The nanobody in this tutorial covers a mixed surface on a helix-turn-helix family protein from Paraburkholderia: one face of a helix, a proline-containing loop near the N-terminus, and a neighboring patch with an exposed aspartate. Every structure and binding outcome here is a computed prediction rather than a measurement.

Target sequence: MSASLKGPDPSTPLVSLRDVLAFNVRSYRVAKMLSQEQLGFAAGLDRTFVSQVERARVNVSVDNIERLAVALDVAGSDLLKVPHPE

Starting nanobody: QVQLQESGGGLVQPGGSLRLSCAASGDVSSIYAIGWYRQSPGKQRELVATILYNGIKYHVYSVKGRFTISRENAKNAWYLQMNSLKPEDTGVYYCHALLSDESESWGQGTQVTVSS

Computed backbone of the complex, before any changes:
């Protein structure tokens, strides 16, 4: 199930905070070479939920943002930070 | 397809610094992420740091604050700046490319040896 190693489209509009979270979770997951299933296991979340987060289709609680951040070894603020190209 | 060539390895004393370089050629516009991996004697190859096309960087905990991955602007070159080196950092360092079609390329590796 590694269609999930494809990073987000760089032209994706980031209109909402859900879009920002989706983009960052997917970006950091791919940076660590994790599948959605592997991230789910590390975060105590099921793969379908991780998929919905990365598609910006679910309301994500602060606690679940924290679980994802811990699993990705980043600060929760990193997941909510609007990405800037270098 | 992408070809990767590492350079900059060597012998250094504990506390010293090295900068590794990774040069890419071929279909470089398809590179989604560049990573540095290392393989210490008797251990499996492990991720050290990654930089995505959009500049997002990831460093594993053991190297945070000591190593910095970076990209040369408008060039097909990436760097790993390694400061405060420890004997535990000894190993062969590999450049890795993840392409947008999810294929991967690896360099040949460059030896880093940290010893007094």
């Amino acid at each position: 199930m590694s269609a999930s190693l494809k990073g987000p489209d760089p032209s994706t509009p980031l209109v909402s905070l859900r879009d920002v979270l989706a983009f960052n979770v997917r970006s950091y997951r791919v940076a660590k070479m994790l599948s959605q299933e592997q991230l789910g296991f590390a975060a105590g979340l099921d793969r379908t939920f991780v998929s919905q987060v990365e598609r910006a289709r679910v309301n994500v609680s602060v606690d679940n943002i924290e679980r994802l951040a811990v699993a990705l070894d980043v600060a929760g603020s990193d997941l909510l930070k609007v990405p800037h190209p270098e | 397809q992408v070809q990767l060539q590492e350079s900059g390895g060597g012998l250094v004393q504990p506390g010293g610094s090295l900068r590794l370089s990774c040069a890419a050629s071929g279909d470089v516009s398809s590179i989604y992420a560049i990573g540095w991996y290392r393989q210490s004697p008797g251990k499996q190859r492990e991720l050290v740091a990654t930089i995505l096309y959009n500049g997002i960087k990831y460093h594993v905990y053991s190297v945070k604050g000591r190593f910095t991955i970076s990209r040369e602007n408008a060039k097909n070159a990436w760097y790993l700046q390694m400061n405060s080196l420890k004997p535990e950092d000894t190993g062969v360092y590999y450049c890795h490319a993840l392409l947008s079609d999810e294929s991967e390329s690896w360099g040949q590796g460059t030896q880093v040896t940290v010893s007094s």

Residues are numbered sequentially along each chain, not by an antibody scheme, and all mutations are in the binder. At the start, the binder's CDR2 lies across Ser27, Tyr28, Ala31 and Lys32 of the target helix. Binder Tyr32 and Glu102 meet the N-terminal loop, while framework Lys64 forms a salt bridge with target Asp73. This design is the first running best.

## Trial 1: position 58

Tryptophan in place of Tyr58, in CDR2, is predicted to be beneficial. The tyrosine rests only against target Lys32. The larger indole also reaches target Tyr28 and Asp73, and the new residue hydrogen-bonds to the backbone of Leu72 and Asp73. Elsewhere, binder Glu104 gains contact with target Met33. A broad ring bridging the helix and the adjacent patch probably explains the gain, and Trp58 is carried forward.

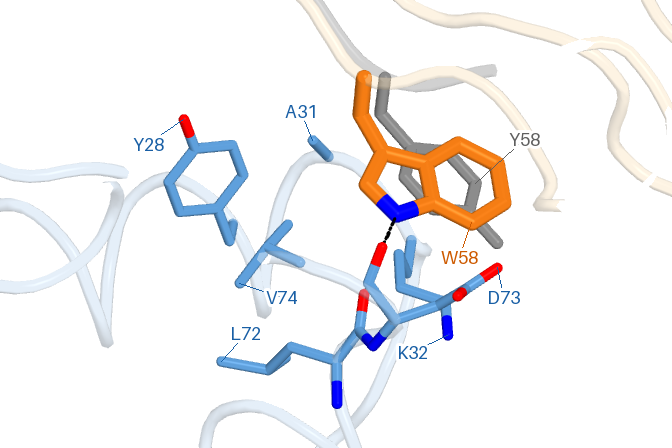
Tryptophan (orange) in place of Tyr58 (gray), with target residues including Tyr28, Lys32, Leu72 and Asp73 in blue. Throughout, dashed lines are the polar contacts of just the one model drawn; the text follows the consensus of the predictions, so the two can differ.

## Trial 2: positions 54 and 104

Histidine in place of Asn54 in CDR2, together with phenylalanine in place of Glu104 in CDR3, comes out far ahead in the prediction. Where asparagine only grazes the target, histidine sits against target Pro10 and Phe23 and hydrogen-bonds to Ser27. Phe104 keeps the contact with target Met33 and adds Leu5. Among other shifts, binder Tyr32 gains a hydrogen bond to the backbone of target Pro8, and Trp58 loses its bond to target Asp73.

Both new rings cover nonpolar surface, but this trial alone cannot divide the credit. Both join the running best.

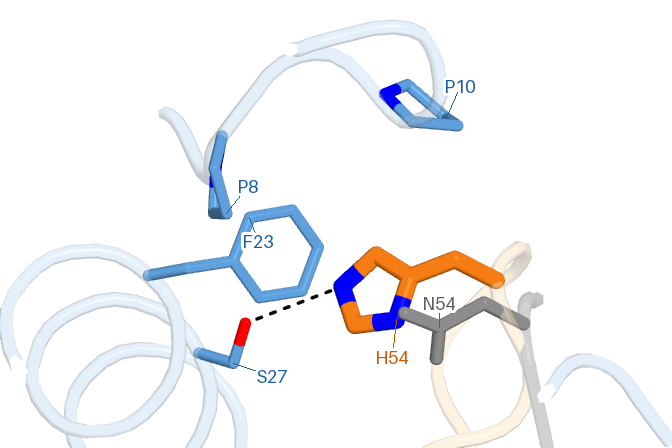
Histidine in place of Asn54, with target Pro8, Pro10, Phe23 and Ser27.

## Trial 3: positions 54 and 58

Phenylalanine in place of His54, combined with asparagine in place of Trp58, is predicted to be deleterious. Phe54 touches target Pro8, Pro10, Phe23 and Ser27, without the hydrogen bond to the serine. The small Asn58 hydrogen-bonds to target Lys32 and touches Ala31, but gives up Tyr28, Leu72 and Asp73. Losing the indole's reach is a plausible cost, though either mutation could be responsible. The pair is dropped.

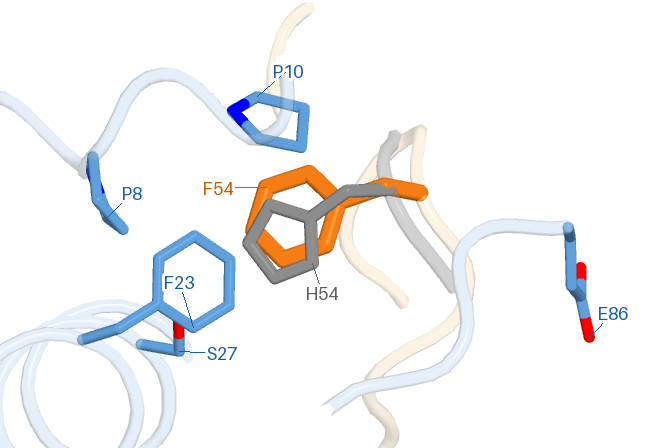
Phenylalanine in place of His54, with target Pro8, Pro10, Phe23, Ser27 and Glu86.

## Trial 4: position 104

Glutamine in place of Phe104 is predicted to be neutral. It retains target Met33 and lets go of Leu5, which suggests that the ring's contact with that leucine adds little. The running best keeps Phe104.

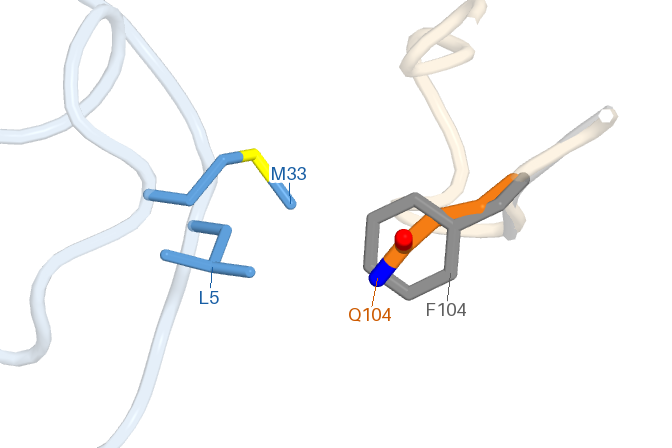
Glutamine in place of Phe104, with target Leu5 and Met33.

## Trial 5: positions 56 and 96

With histidine in place of Ile56 in CDR2 and arginine in place of His96 in CDR3, the design comes out far behind in the prediction. Ile56 normally lies against target Ser27 and Tyr28, and His96 against target Met33. Added polarity or length may suit those spots poorly, but the variant cannot be placed reliably on the target, so the cause stays open. Neither mutation is kept.

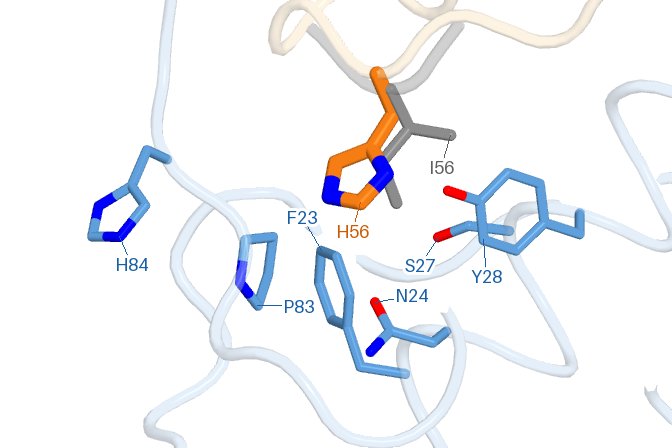
Histidine in place of Ile56, overlaid on the earlier design's pose, with target residues including Ser27 and Tyr28.

## Trial 6: position 54

Putting asparagine back in place of His54 is predicted to be strongly deleterious. The packing against target Pro10 and Phe23 and the hydrogen bond to Ser27 give way to glancing contacts. Read alongside the neutral result at position 104, this points to His54 as the main source of the gain in trial 2. The histidine stays.

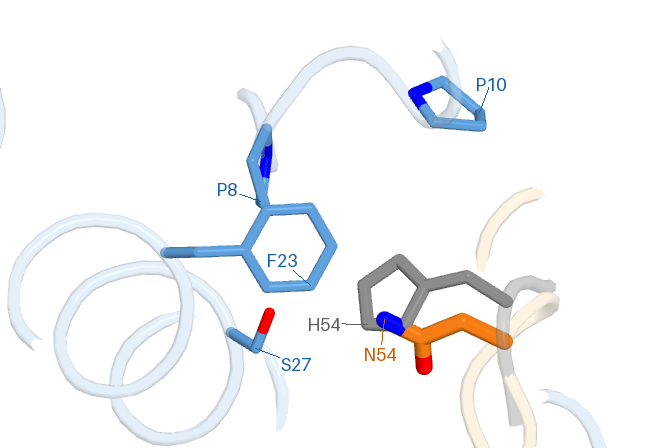
Asparagine in place of His54, with target Pro8, Pro10, Phe23 and Ser27.

## Trial 7: positions 58 and 104

Tyrosine in place of Trp58, with lysine in place of Phe104, falls far behind in the prediction. Tyr58 still touches target Lys32 and Asp73 but loses Tyr28 and the hydrogen bond to Leu72. Lys104 holds target Met33 but not Leu5. Trial 1 suggests that removing the indole accounts for some of the loss, and a charge beside nonpolar residues may add to it. The running best is unchanged.

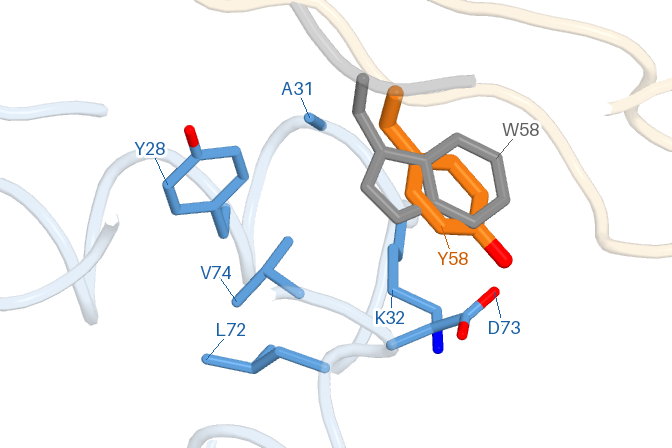
Tyrosine in place of Trp58, with target residues including Tyr28, Lys32, Leu72 and Asp73.

## Trial 8: position 56

Tyrosine in place of Ile56 is predicted to be strongly deleterious. No dependable arrangement of the complex emerges, so the new contacts are unknown. The space beside target Ser27 and Tyr28 may suit a compact aliphatic side chain better than a ring, which would also fit the histidine of trial 5. Ile56 remains.

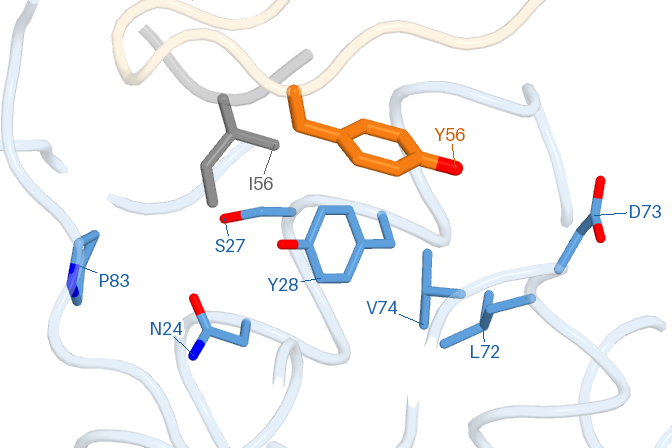
Tyrosine in place of Ile56, with target residues including Asn24, Ser27 and Tyr28.

## Trial 9: position 32

Phenylalanine in place of Tyr32, in CDR1, comes out far behind in the prediction. The tyrosine lies against target Gly7 and Val30 and hydrogen-bonds to the backbone of Pro8. Phenylalanine lacks only the hydroxyl, so that bond is the likely loss, although the variant's placement is too uncertain to confirm it. Tyr32 is retained.

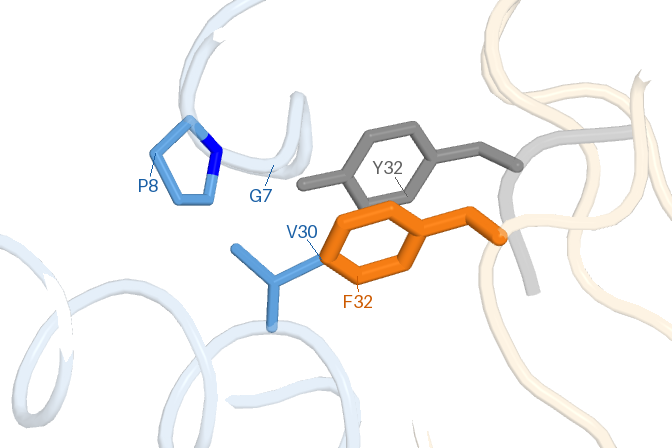
Phenylalanine in place of Tyr32, with target Gly7, Pro8 and Val30.

## Trial 10: position 55

Lysine in place of Gly55, in CDR2, is predicted to be highly deleterious and is discarded. The glycine only brushes target Glu86, and the variant yields no trustworthy complex, so contacts do not explain the result. Glycine can adopt backbone angles that strain other residues, and this loop may depend on them.

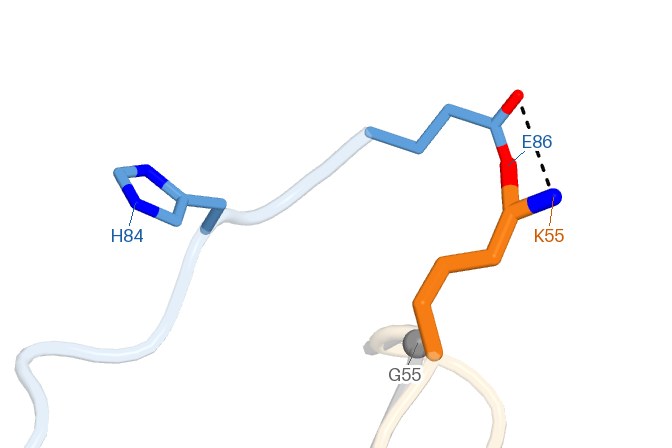
Lysine in place of Gly55, with target His84 and Glu86.

## Trial 11: position 57

Arginine in place of Lys57, also in CDR2, comes out about level in the prediction. Both form a salt bridge with target Glu86, so either positive side chain seems to serve. Binder Glu102 loses contact with target Ser4 at no evident cost. Lys57 stays.

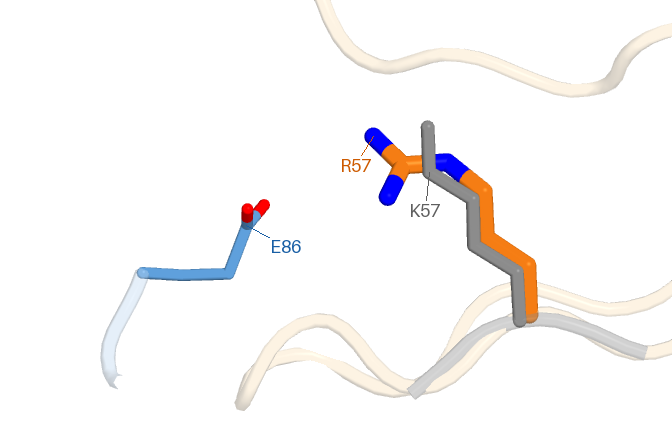
Arginine in place of Lys57, with target Glu86.

## Trial 12: position 98

In CDR3, isoleucine in place of Leu98 is predicted to be strongly deleterious. The leucine touches target Leu5 and Met33, whereas the variant has no reliable position on the target. The two side chains are isomers, so shape is the likelier issue: isoleucine branches closer to the backbone. Leu98 is kept.

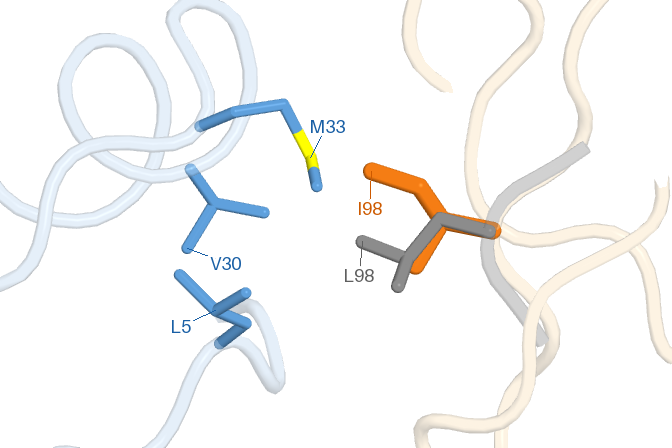
Isoleucine in place of Leu98, with target Leu5, Val30 and Met33.

## Trial 13: position 52

Phenylalanine in place of Leu52, in CDR2, leaves the design far behind in the prediction. The leucine fits against target Ser27 and Ala31, small residues that allow a close approach to the helix. A rigid ring may not fit there, though the modeled complex is too doubtful to show a clash. The mutation is dropped.

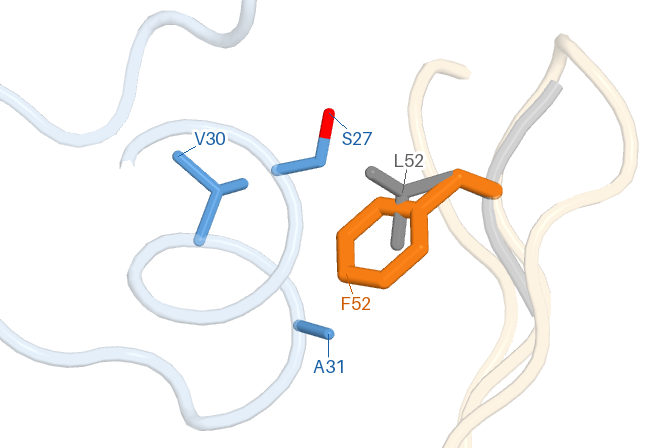
Phenylalanine in place of Leu52, overlaid on the earlier design's pose, with target Ser27, Val30 and Ala31.

## Trial 14: position 55

Serine in place of Gly55 is predicted to be strongly deleterious. There is only a faint contact with target Glu86 to lose, and again no dependable complex to inspect. That a small neutral residue fares poorly, as lysine does, supports the idea that the loop needs glycine's backbone freedom. Gly55 remains.

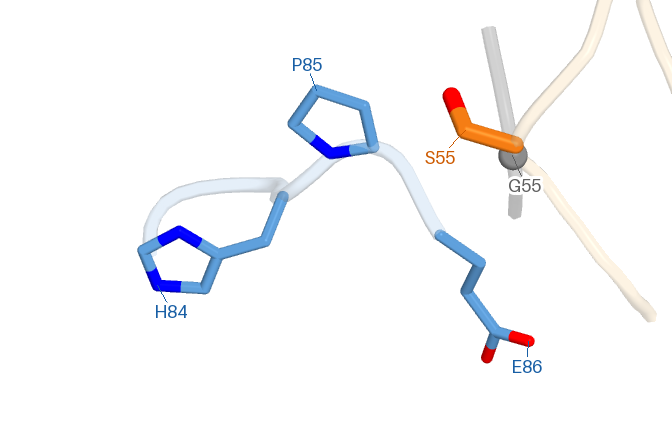
Serine in place of Gly55, with target His84, Pro85 and Glu86.

## Trial 15: position 54

Phenylalanine in place of His54, this time alone, comes out ahead in the prediction. It keeps the packing against target Pro10 and Phe23 while giving up the hydrogen bond to Ser27. The progression from asparagine to histidine to phenylalanine suggests that covering this nonpolar patch matters more than bonding to the serine. It also implicates Asn58 in the setback of trial 3, showing how one mutation can mask another. Phe54 enters the running best.

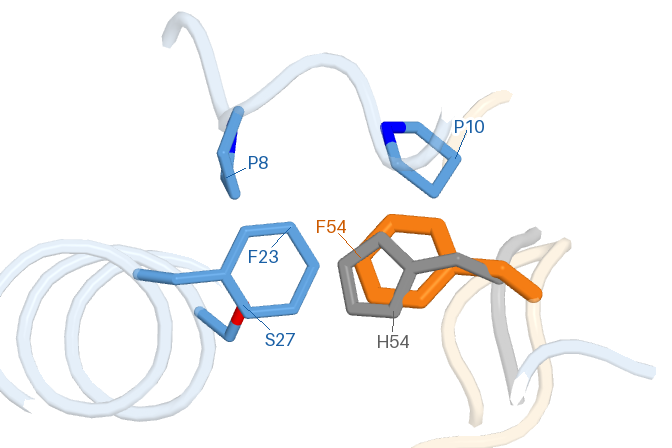
Phenylalanine in place of His54, with target Pro8, Pro10, Phe23 and Ser27.

## Trial 16: position 32

Lysine in place of Tyr32 is predicted to be highly deleterious. The contacts with target Gly7, Pro8 and Val30 vanish with no lasting replacement, and binder Lys64 loses its salt bridge to target Asp73. A flexible charged chain apparently cannot stand in for the flat ring, and the tyrosine stays.

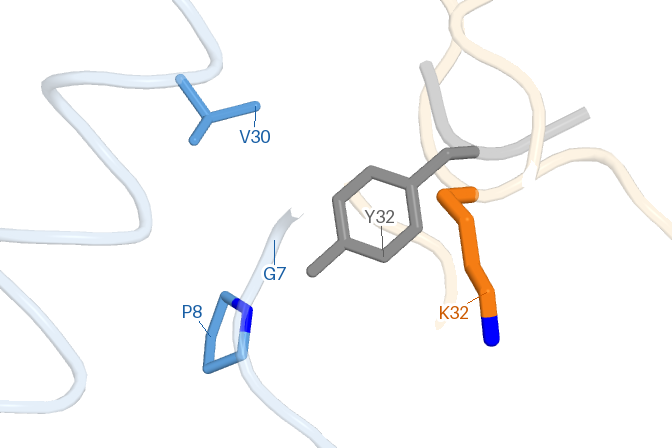
Lysine in place of Tyr32, with target Gly7, Pro8 and Val30.

## Trial 17: position 52

With isoleucine in place of Leu52, the design comes out far behind in the prediction. Both residues touch target Ser27 and Ala31, so the contacts offer no explanation. Together with the phenylalanine result, this suggests a need for leucine's particular shape. Leu52 is retained.

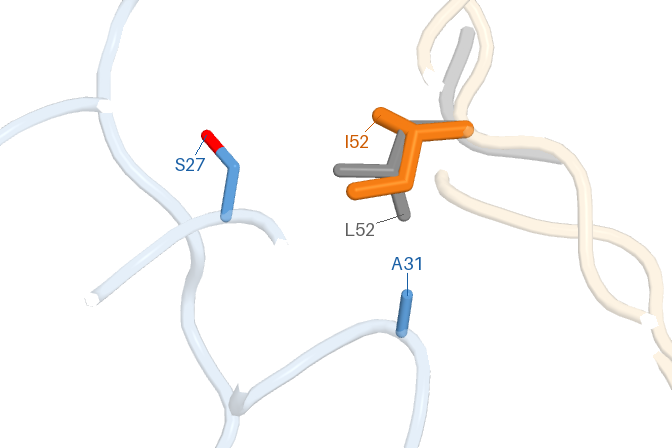
Isoleucine in place of Leu52, with target Ser27 and Ala31.

## Trial 18: position 32

Arginine in place of Tyr32 is predicted to be strongly deleterious. Despite its flat, hydrogen-bonding tip, arginine finds no stable hold where tyrosine meets target Gly7, Pro8 and Val30. Binder Glu102 also loses target Lys6, while binder Ile56 gains target Phe23. All three replacements at this position suggest that ring and hydroxyl are needed together. The running best stands.

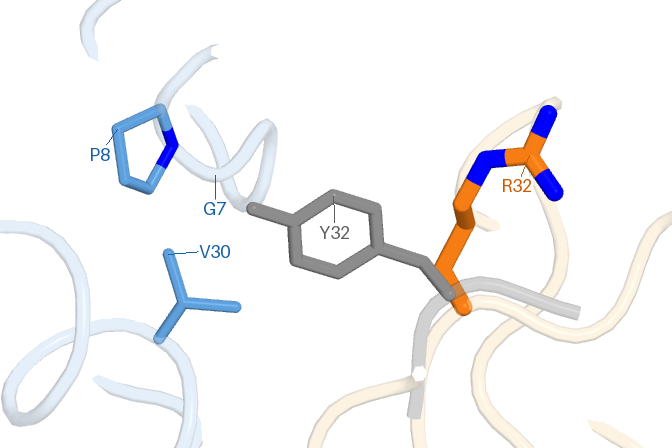
Arginine in place of Tyr32, with target Gly7, Pro8 and Val30.

## The resulting design

The best design overall is that of trial 15, with phenylalanine in place of Asn54, tryptophan in place of Tyr58 and phenylalanine in place of Glu104. It comes out far ahead of the starting nanobody in the prediction, and its interface is modeled with confidence.

Final sequence: QVQLQESGGGLVQPGGSLRLSCAASGDVSSIYAIGWYRQSPGKQRELVATILYFGIKWHVYSVKGRFTISRENAKNAWYLQMNSLKPEDTGVYYCHALLSDESFSWGQGTQVTVSS

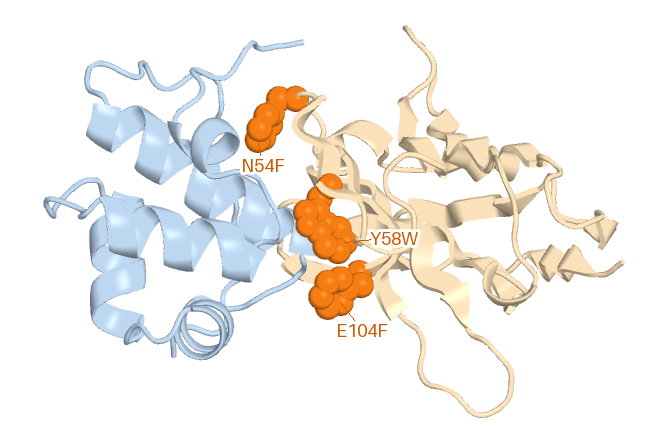
The final complex, with the target in pale blue, the binder in pale orange and the side chains that differ from the start as orange spheres.

## What this target wants from a binder

The predictions favor two aromatic anchors in CDR2: phenylalanine at position 54 to cover target Pro10 and Phe23, and tryptophan at 58 to lie against target Lys32 and Asp73 and hydrogen-bond to the backbone of Leu72. Around them, they favor aliphatic Leu52 and Ile56 against the target helix, and glycine at 55. The target's N-terminal loop is best met by binder Tyr32, with both ring and hydroxyl, and by Leu98, which spans target Leu5 and Met33.

There is more latitude at binder position 57, where lysine and arginine both pair with target Glu86, and at 104, where glutamine does about as well as phenylalanine. The predictions argue against a smaller residue at 58, asparagine at 54, rings at 52 or 56, a side chain at 55 and a positive charge at 32. Even conservative swaps, such as isoleucine at 52 or 98 and phenylalanine at 32, carry a large predicted cost on this surface.